# Minibinder replacements against a TerB family protein

The target is a bacterial TerB family tellurite resistance protein.

Target sequence: MLDKFFALIADMAGERQETFEAGDYRVAAAALLVHVMTVDGDVAPVELAKLKIILSRGFTLGAHDTELLIEAATNAENEAVDLTTFTAVLVRKLDETERRRIVEMMWSLVLADGEAHEFEEAVVARAADLLGVPQAGAQRPEGV

Starting binder: SLSPEMMRAVEAAARRIRARYARTGRIVLTREDLRLVRAYMEANPNYSPDETRELLDELEAAQ

Backbone model:
């Protein structure tokens, strides 16, 4: 509670900014989400709003820091050769439970409108495989 | 999104709260501070209605 409150107060003051460096696992996770969101080209405002909610909740960030994370992730995604750049960071820094959460965040994003597009499903499935999250019984989360 | 006037009030409240904490080591919010915190959280999509209610209830209980 106190950490969240102080982060809120800094956010309200327009001052406290996170430093999102290369190799930060949050940048890698957000880059996967950005990639999924942009795979079809167009990004609707509702998709961006959902991305902000998912990242803010997933990493306990205020609005300003969430926007900074999205900027860092977008830059990293534009420069990456492929998804293994990001999944390697996550495998190195996160345990299986945490990696499963990342895959769940990806599904939440692609299911925001009720159904995922074919390309989005393929990206999430590939990311899950690279993250070592079981795919044989790992379908879309029920009710998400 | 909050108006520029409201955002200035929000920023001022945040600075007062931080100044009081730096001086005393205690988190003290006036009723106006609580109103501004609520207005900010409700306008910000990063905070759910449940999170807003829970945080504000905890802050009021601690006063």
């Amino acid at each position: 509670m106190l950490d969240k409150f102080f982060a809120l107060i800094a956010d309200m003051a327009g001052e406290r900014q996170e430093t999102f460096e290369a190799g930060d696992y949050r940048v890698a996770a957000a880059a996967l989400l950005v990639h999924v969101m942009t795979v079809d080209g167009d990004v609707a405002p509702v998709e961006l709003a959902k991305l902000k909610i998912i990242l803010s909740r997933g990493f306990t960030l205020g609005a300003h820091d969430t926007e900074l994370l999205i900027e860092a992730a977008t830059n990293a995604e534009n420069e990456a050769v492929d998804l293994t750049t990001f999944t390697a960071v996550l495998v190195r820094k996160l345990d299986e439970t945490e990696r499963r959460r990342i895959v769940e965040m990806m599904w939440s994003l692609v299911l925001a409108d009720g159904e995922a597009h074919e390309f989005e499903e393929a990206v999430v499935a590939r990311a899950a495989d690279l993250l070592g999250v079981p795919q044989a019984g790992a379908q879309r989360p029920e009710g998400v | 999104s909050l108006s520029p006037e409201m955002m200035r009030a929000v920023e001022a409240a945040a600075r007062r709260i931080r100044a009081r904490y730096a001086r005393t080591g205690r988190i003290v919010l006036t009723r106006e501070d609580l109103r501004l915190v609520r207005a900010y959280m409700e306008a910000n999509p990063n905070y759910s209605p449940d999170e807003t209610r829970e945080l504000l209830d905890e802050l009021e209980a601690a006063q």

All structures and effects described here come from a prediction model, and real binding may differ.

## Round 1: P49R

P49R, in the binder's third helix, leaves predicted binding about the same. Neither proline nor arginine holds a steady contact with the target, so the added charge has no partner in this pose. The starting binder remains the best design so far.

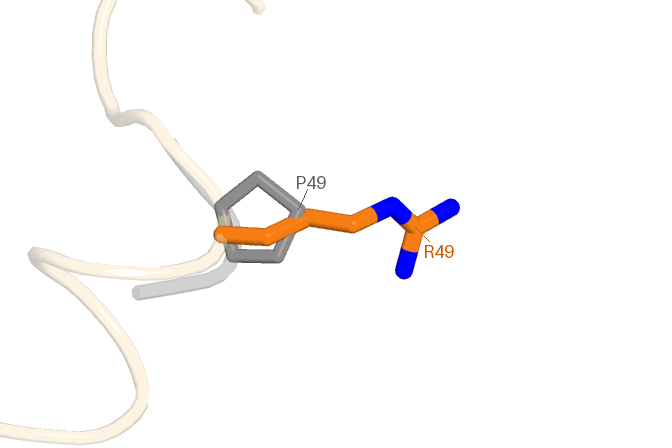
P49R, with the old side chain in gray and the new in orange; target residues, blue in these close-ups, are too distant to appear here. The close-ups each come from a single predicted structure, whose polar contacts are dashed; the text goes by what most predictions agree on, which may be fewer bonds.

## Round 2: N46K + S48P + P49R + L55F

Together, these replacements are predicted to strengthen binding greatly, and all four are carried forward. The pose shifts, and three binder positions that had no steady contact now engage. In the loop before helix 3, K46 lies against target R26 despite their like charges, and P48 rests on target Y25 and L94. R49 forms a salt bridge with target D95 and meets E98 through packing and a backbone hydrogen bond. The unchanged binder P45 gains a backbone hydrogen bond with target Y25 and contacts with F59 and T60.

Further along helix 3, L55 reached only target M1, whereas the larger F55 covers M1, K4, F5 and L8. No single replacement can take the credit. Since R49 made no difference alone, it probably needs the others to position it, perhaps through a loop stiffened by proline.

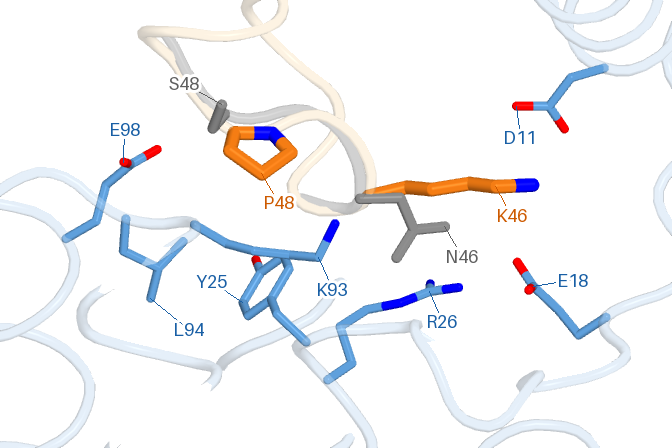
N46K + S48P, shown with target D11, E18, Y25, R26, K93, L94 and E98.

## Round 3: R49A

R49A is predicted to weaken binding and is dropped. Alanine lacks the reach and charge of arginine and loses the contacts with target D95 and E98. The pose shifts and binder P45 leaves target Y25, F59 and T60, suggesting that in this setting R49 helps anchor the neighboring loop.

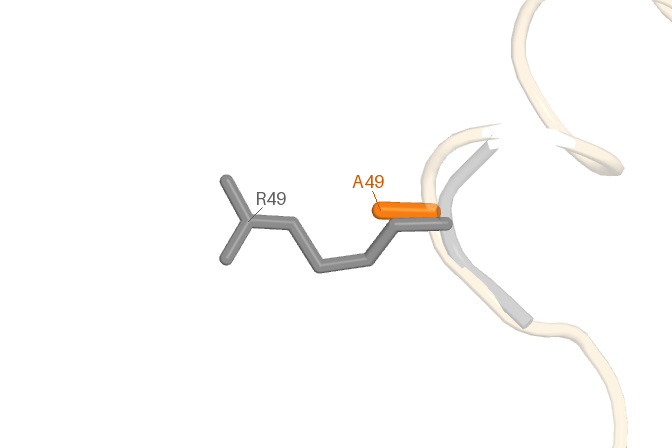
R49A, with the old binder overlaid on the new pose and no target residue near enough to draw.

## Round 4: Y40Q

Predicted binding weakens sharply with Y40Q, so tyrosine stays. From helix 2, Y40 lies against target L8, D11 and M12 and hydrogen bonds to D11. The variant cannot be placed reliably on the target. Glutamine can also form hydrogen bonds, but it probably cannot replace the ring's reach and broad packing surface.

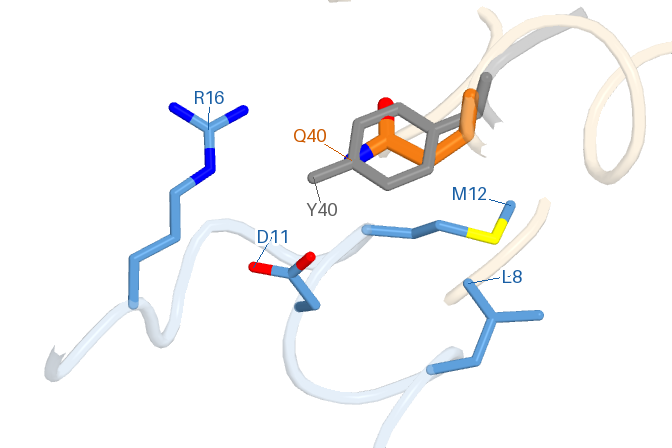
Y40Q overlaid on the earlier pose, beside target L8, D11, M12 and R16.

## Round 5: M41Y + F55Q

This pair is predicted to weaken binding greatly and is not kept. In helix 2, M41 sat against target L8, which Y41 only grazes. Q55 trades the phenylalanine's broad packing for hydrogen bonds to the backbone of target M1 and F5 and a contact with L2.

In the shifted pose, binder K46 gains a salt bridge with target D11, but binder I17 loses target F5 and binder P45 loses Y25 and F59. New polar bonds seem a poor exchange for nonpolar packing here, though the two replacements cannot be judged separately.

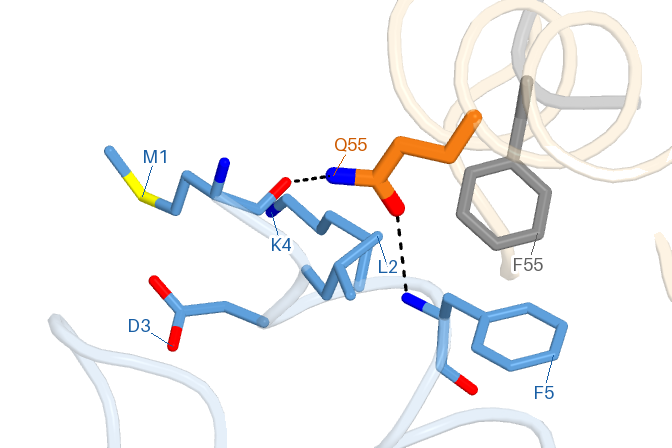
F55Q beside target M1, L2, D3, K4 and F5.

## Round 6: E11G

E11G, in helix 1, is predicted to weaken binding substantially and is discarded. Glutamate rested on target A13, while glycine only brushes M12 and A13. Binder P45 also loses target T60, binder P48 loses L94, and binder R49 loses its backbone hydrogen bond with E98. The local change is small for such an effect, so glycine's tendency to loosen helices may be responsible.

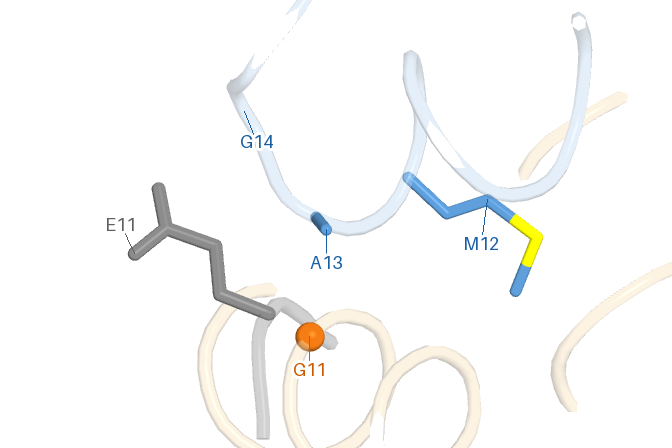
E11G near target M12, A13 and G14.

## Round 7: Y47A

The model predicts weaker binding for Y47A, and the best design so far stands. This loop tyrosine lies on target L8 and hydrogen bonds to D11, and alanine does neither. The binder moves, gaining contacts with target S56, R57 and T60 while its I17 loses F5 and its P45 loses Y25 and F59. Y47 therefore appears to help set the binder's orientation.

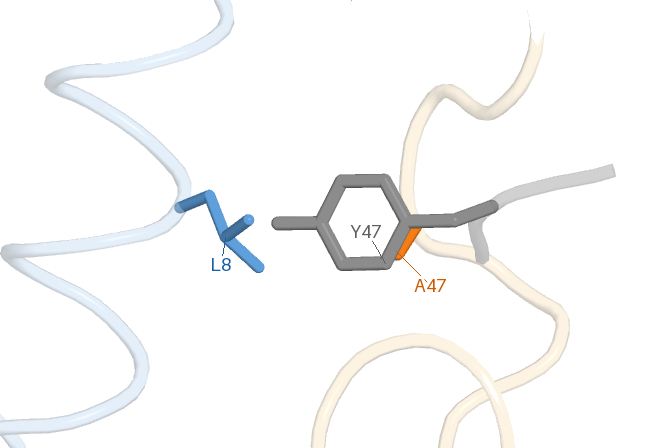
Y47A with target L8.

## Round 8: R15M

R15M is predicted to strengthen binding and is carried forward. R15, in helix 1, hydrogen bonded to the backbone of target A13 in the starting binder, but has no steady contact in the best design so far. Methionine only skims target A13 and E15, so the contacts do not explain the gain.

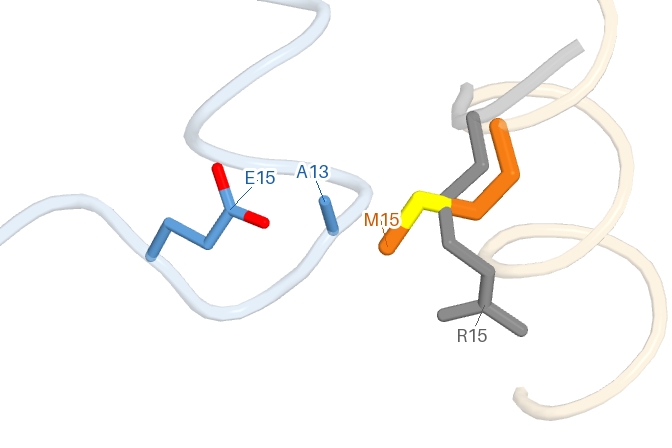
R15M near target A13 and E15.

## Round 9: E11R + K46P + P48N + R49S

These four replacements greatly weaken predicted binding and are set aside. Binder R11 settles against target A13, but positions 46, 48 and 49 let go of target R26, Y25, L94, D95 and E98. The pose shifts, and despite a few new contacts, binder P45 loses Y25 and F59 and binder Y47 loses its hydrogen bond to D11. Undoing much of the interface from round 2 is the likely cause.

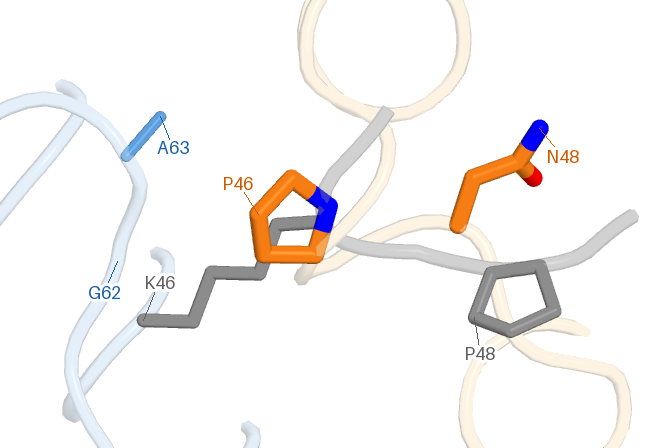
K46P + P48N, shown with target G62 and A63.

## Round 10: V10F + A14L + V37L + P45W

Binding is predicted to be far weaker with this set, and none of it is kept. Binder V10 and A14 in helix 1 and V37 in helix 2 all meet target M12, while binder P45 fits against F59 and T60. Every replacement adds bulk, and no reliable pose results. Crowding is plausible, but cannot be traced to one position.

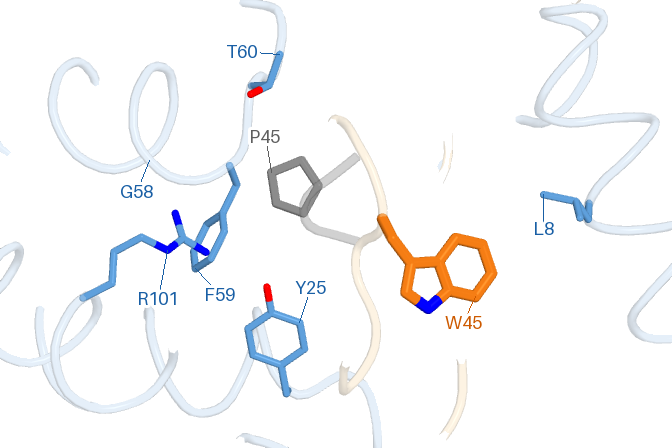
P45W overlaid on the earlier pose, among target L8, Y25, G58, F59, T60 and R101.

## Round 11: E11P

E11P strengthens predicted binding and joins the best design so far. Like the glutamate it replaces, proline makes only glancing contact with target M12 and A13, but nearby binder A14 regains its packing on target I9. Proline often disrupts helices, yet the contrast with glycine suggests that a constrained backbone helps at this position.

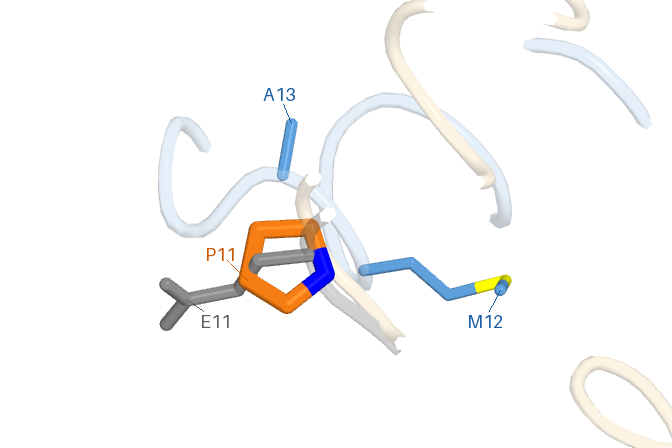
E11P beside target M12 and A13.

## Round 12: V10F + Y47N

V10F + Y47N is predicted to weaken binding sharply and is rejected. F10 keeps the valine's contact with target M12, but N47 loses both L8 and D11. The pose shifts: binder N44 takes up a hydrogen bond to D11 and binder E51 reaches M1 and K4, while binder M41 loses L8 and binder P45 loses Y25 and F59. This fits the cost of removing Y47 in round 7, although F10 may contribute.

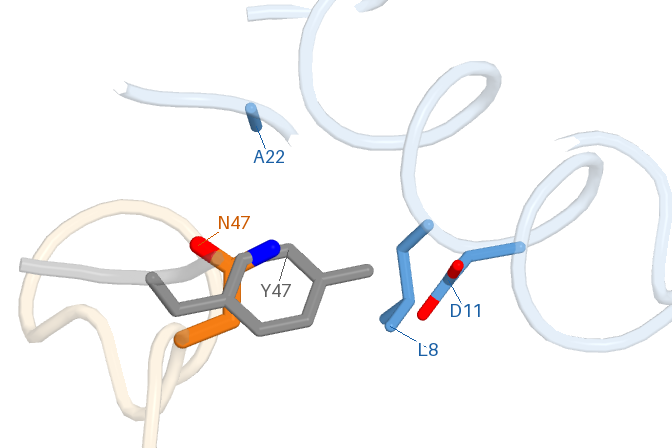
Y47N with target L8, D11 and A22.

## Round 13: I17H

With I17H, predicted binding weakens greatly, so isoleucine is retained. I17 extends from helix 1 onto target F5 and I9, and the variant has no dependable pose. A polar, flat histidine probably suits this hydrophobic patch less well than a branched hydrocarbon.

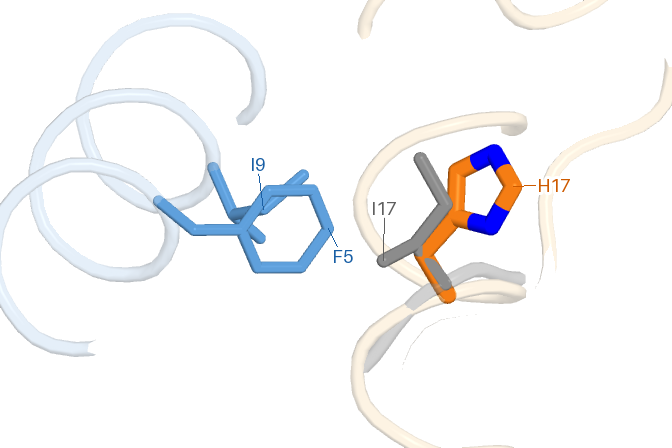
I17H beside target F5 and I9.

## Round 14: D50T + A62L

These helix 3 replacements are predicted to strengthen binding, and both are adopted. D50 held a negative charge near target D95, whereas neutral T50 just brushes target K93. A62 had no steady contact, and the longer L62 reaches target M1. Less repulsion, more hydrophobic packing or both could explain the gain, which comes even though binder E51 loses a salt bridge with K93.

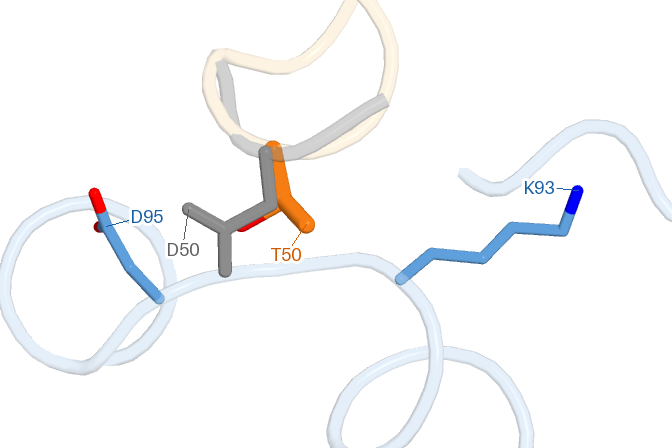
D50T near target K93 and D95.

## Round 15: Y21I + Y40L + Y47L + R49Y

This combination is predicted to weaken binding severely and is dropped. It removes the binder ring that lay on target F6, both tyrosines that bonded to target D11, and the arginine paired with target D95. No trustworthy pose remains. Earlier losses at positions 40, 47 and 49 fit this result, while the effect of Y21I itself is unknown.

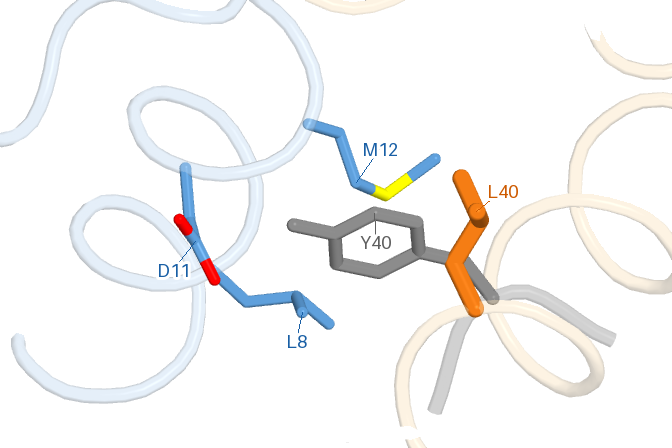
Y40L overlaid on the earlier pose, with target L8, D11 and M12.

## Round 16: M15D

Predicted binding is essentially unchanged by M15D, and methionine stays. Aspartate puts a like charge near target E15, which methionine only grazed, while binder K46 gains a salt bridge with target D11. These effects may cancel, or both may be minor.

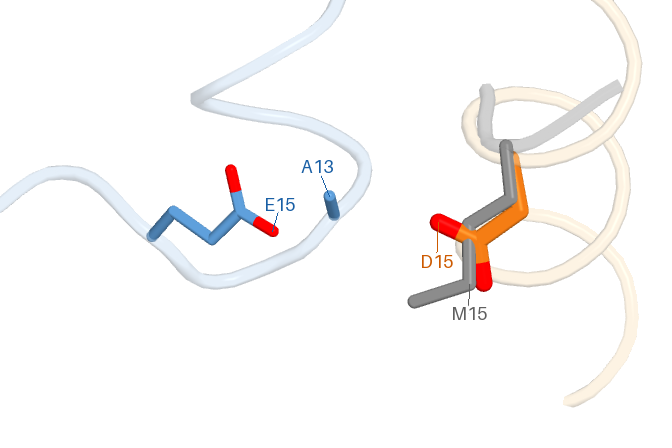
M15D near target A13 and E15.

## The final design and what the target favors

The best design overall comes from round 14 and carries E11P + R15M + N46K + S48P + P49R + D50T + L55F + A62L. It is predicted to bind far more strongly than the starting binder, with a confidently modelled interface.

Final binder: SLSPEMMRAVPAAAMRIRARYARTGRIVLTREDLRLVRAYMEANPKYPRTETREFLDELEALQ

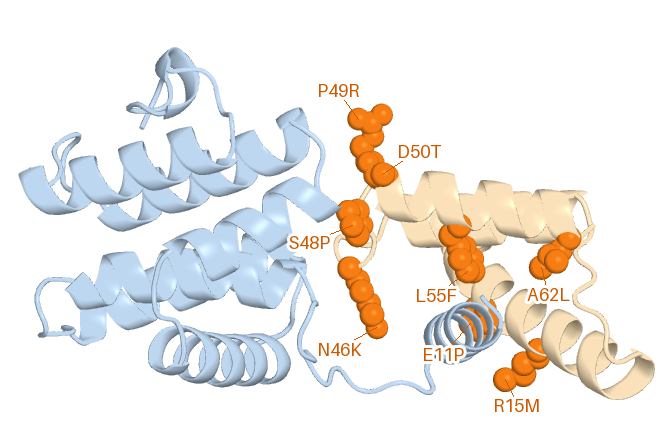
The final complex, with the target in pale blue, the binder in pale orange and side chains that differ from the start as orange spheres.

The predictions favor a hydrophobic face against the target's N-terminal helix. Binder I17 covers target F5 and I9, aromatic F55 spans target M1, K4, F5 and L8, and L59 and L62 add to the cover on M1. Compact side chains at binder positions 10, 14 and 37 surround target M12. Tyrosines are favored at binder positions 40 and 47, where each combines packing on target L8 with a hydrogen bond to D11.

They also favor a second contact area, where binder P45 and P48 meet target Y25, F59, T60 and L94. Once that loop is seated, arginine at position 49 pairs with target D95, and a neutral neighbor at 50 may help. At the edge of the interface, proline is preferred at binder position 11, and methionine or aspartate serves at 15.

The predictions argue against glycine at binder position 11, histidine at 17, and losing Y40, Y47 or R49. On the less direct evidence of combined replacements, they also discourage a polar residue at 55 and added bulk around target M12 or at binder position 45.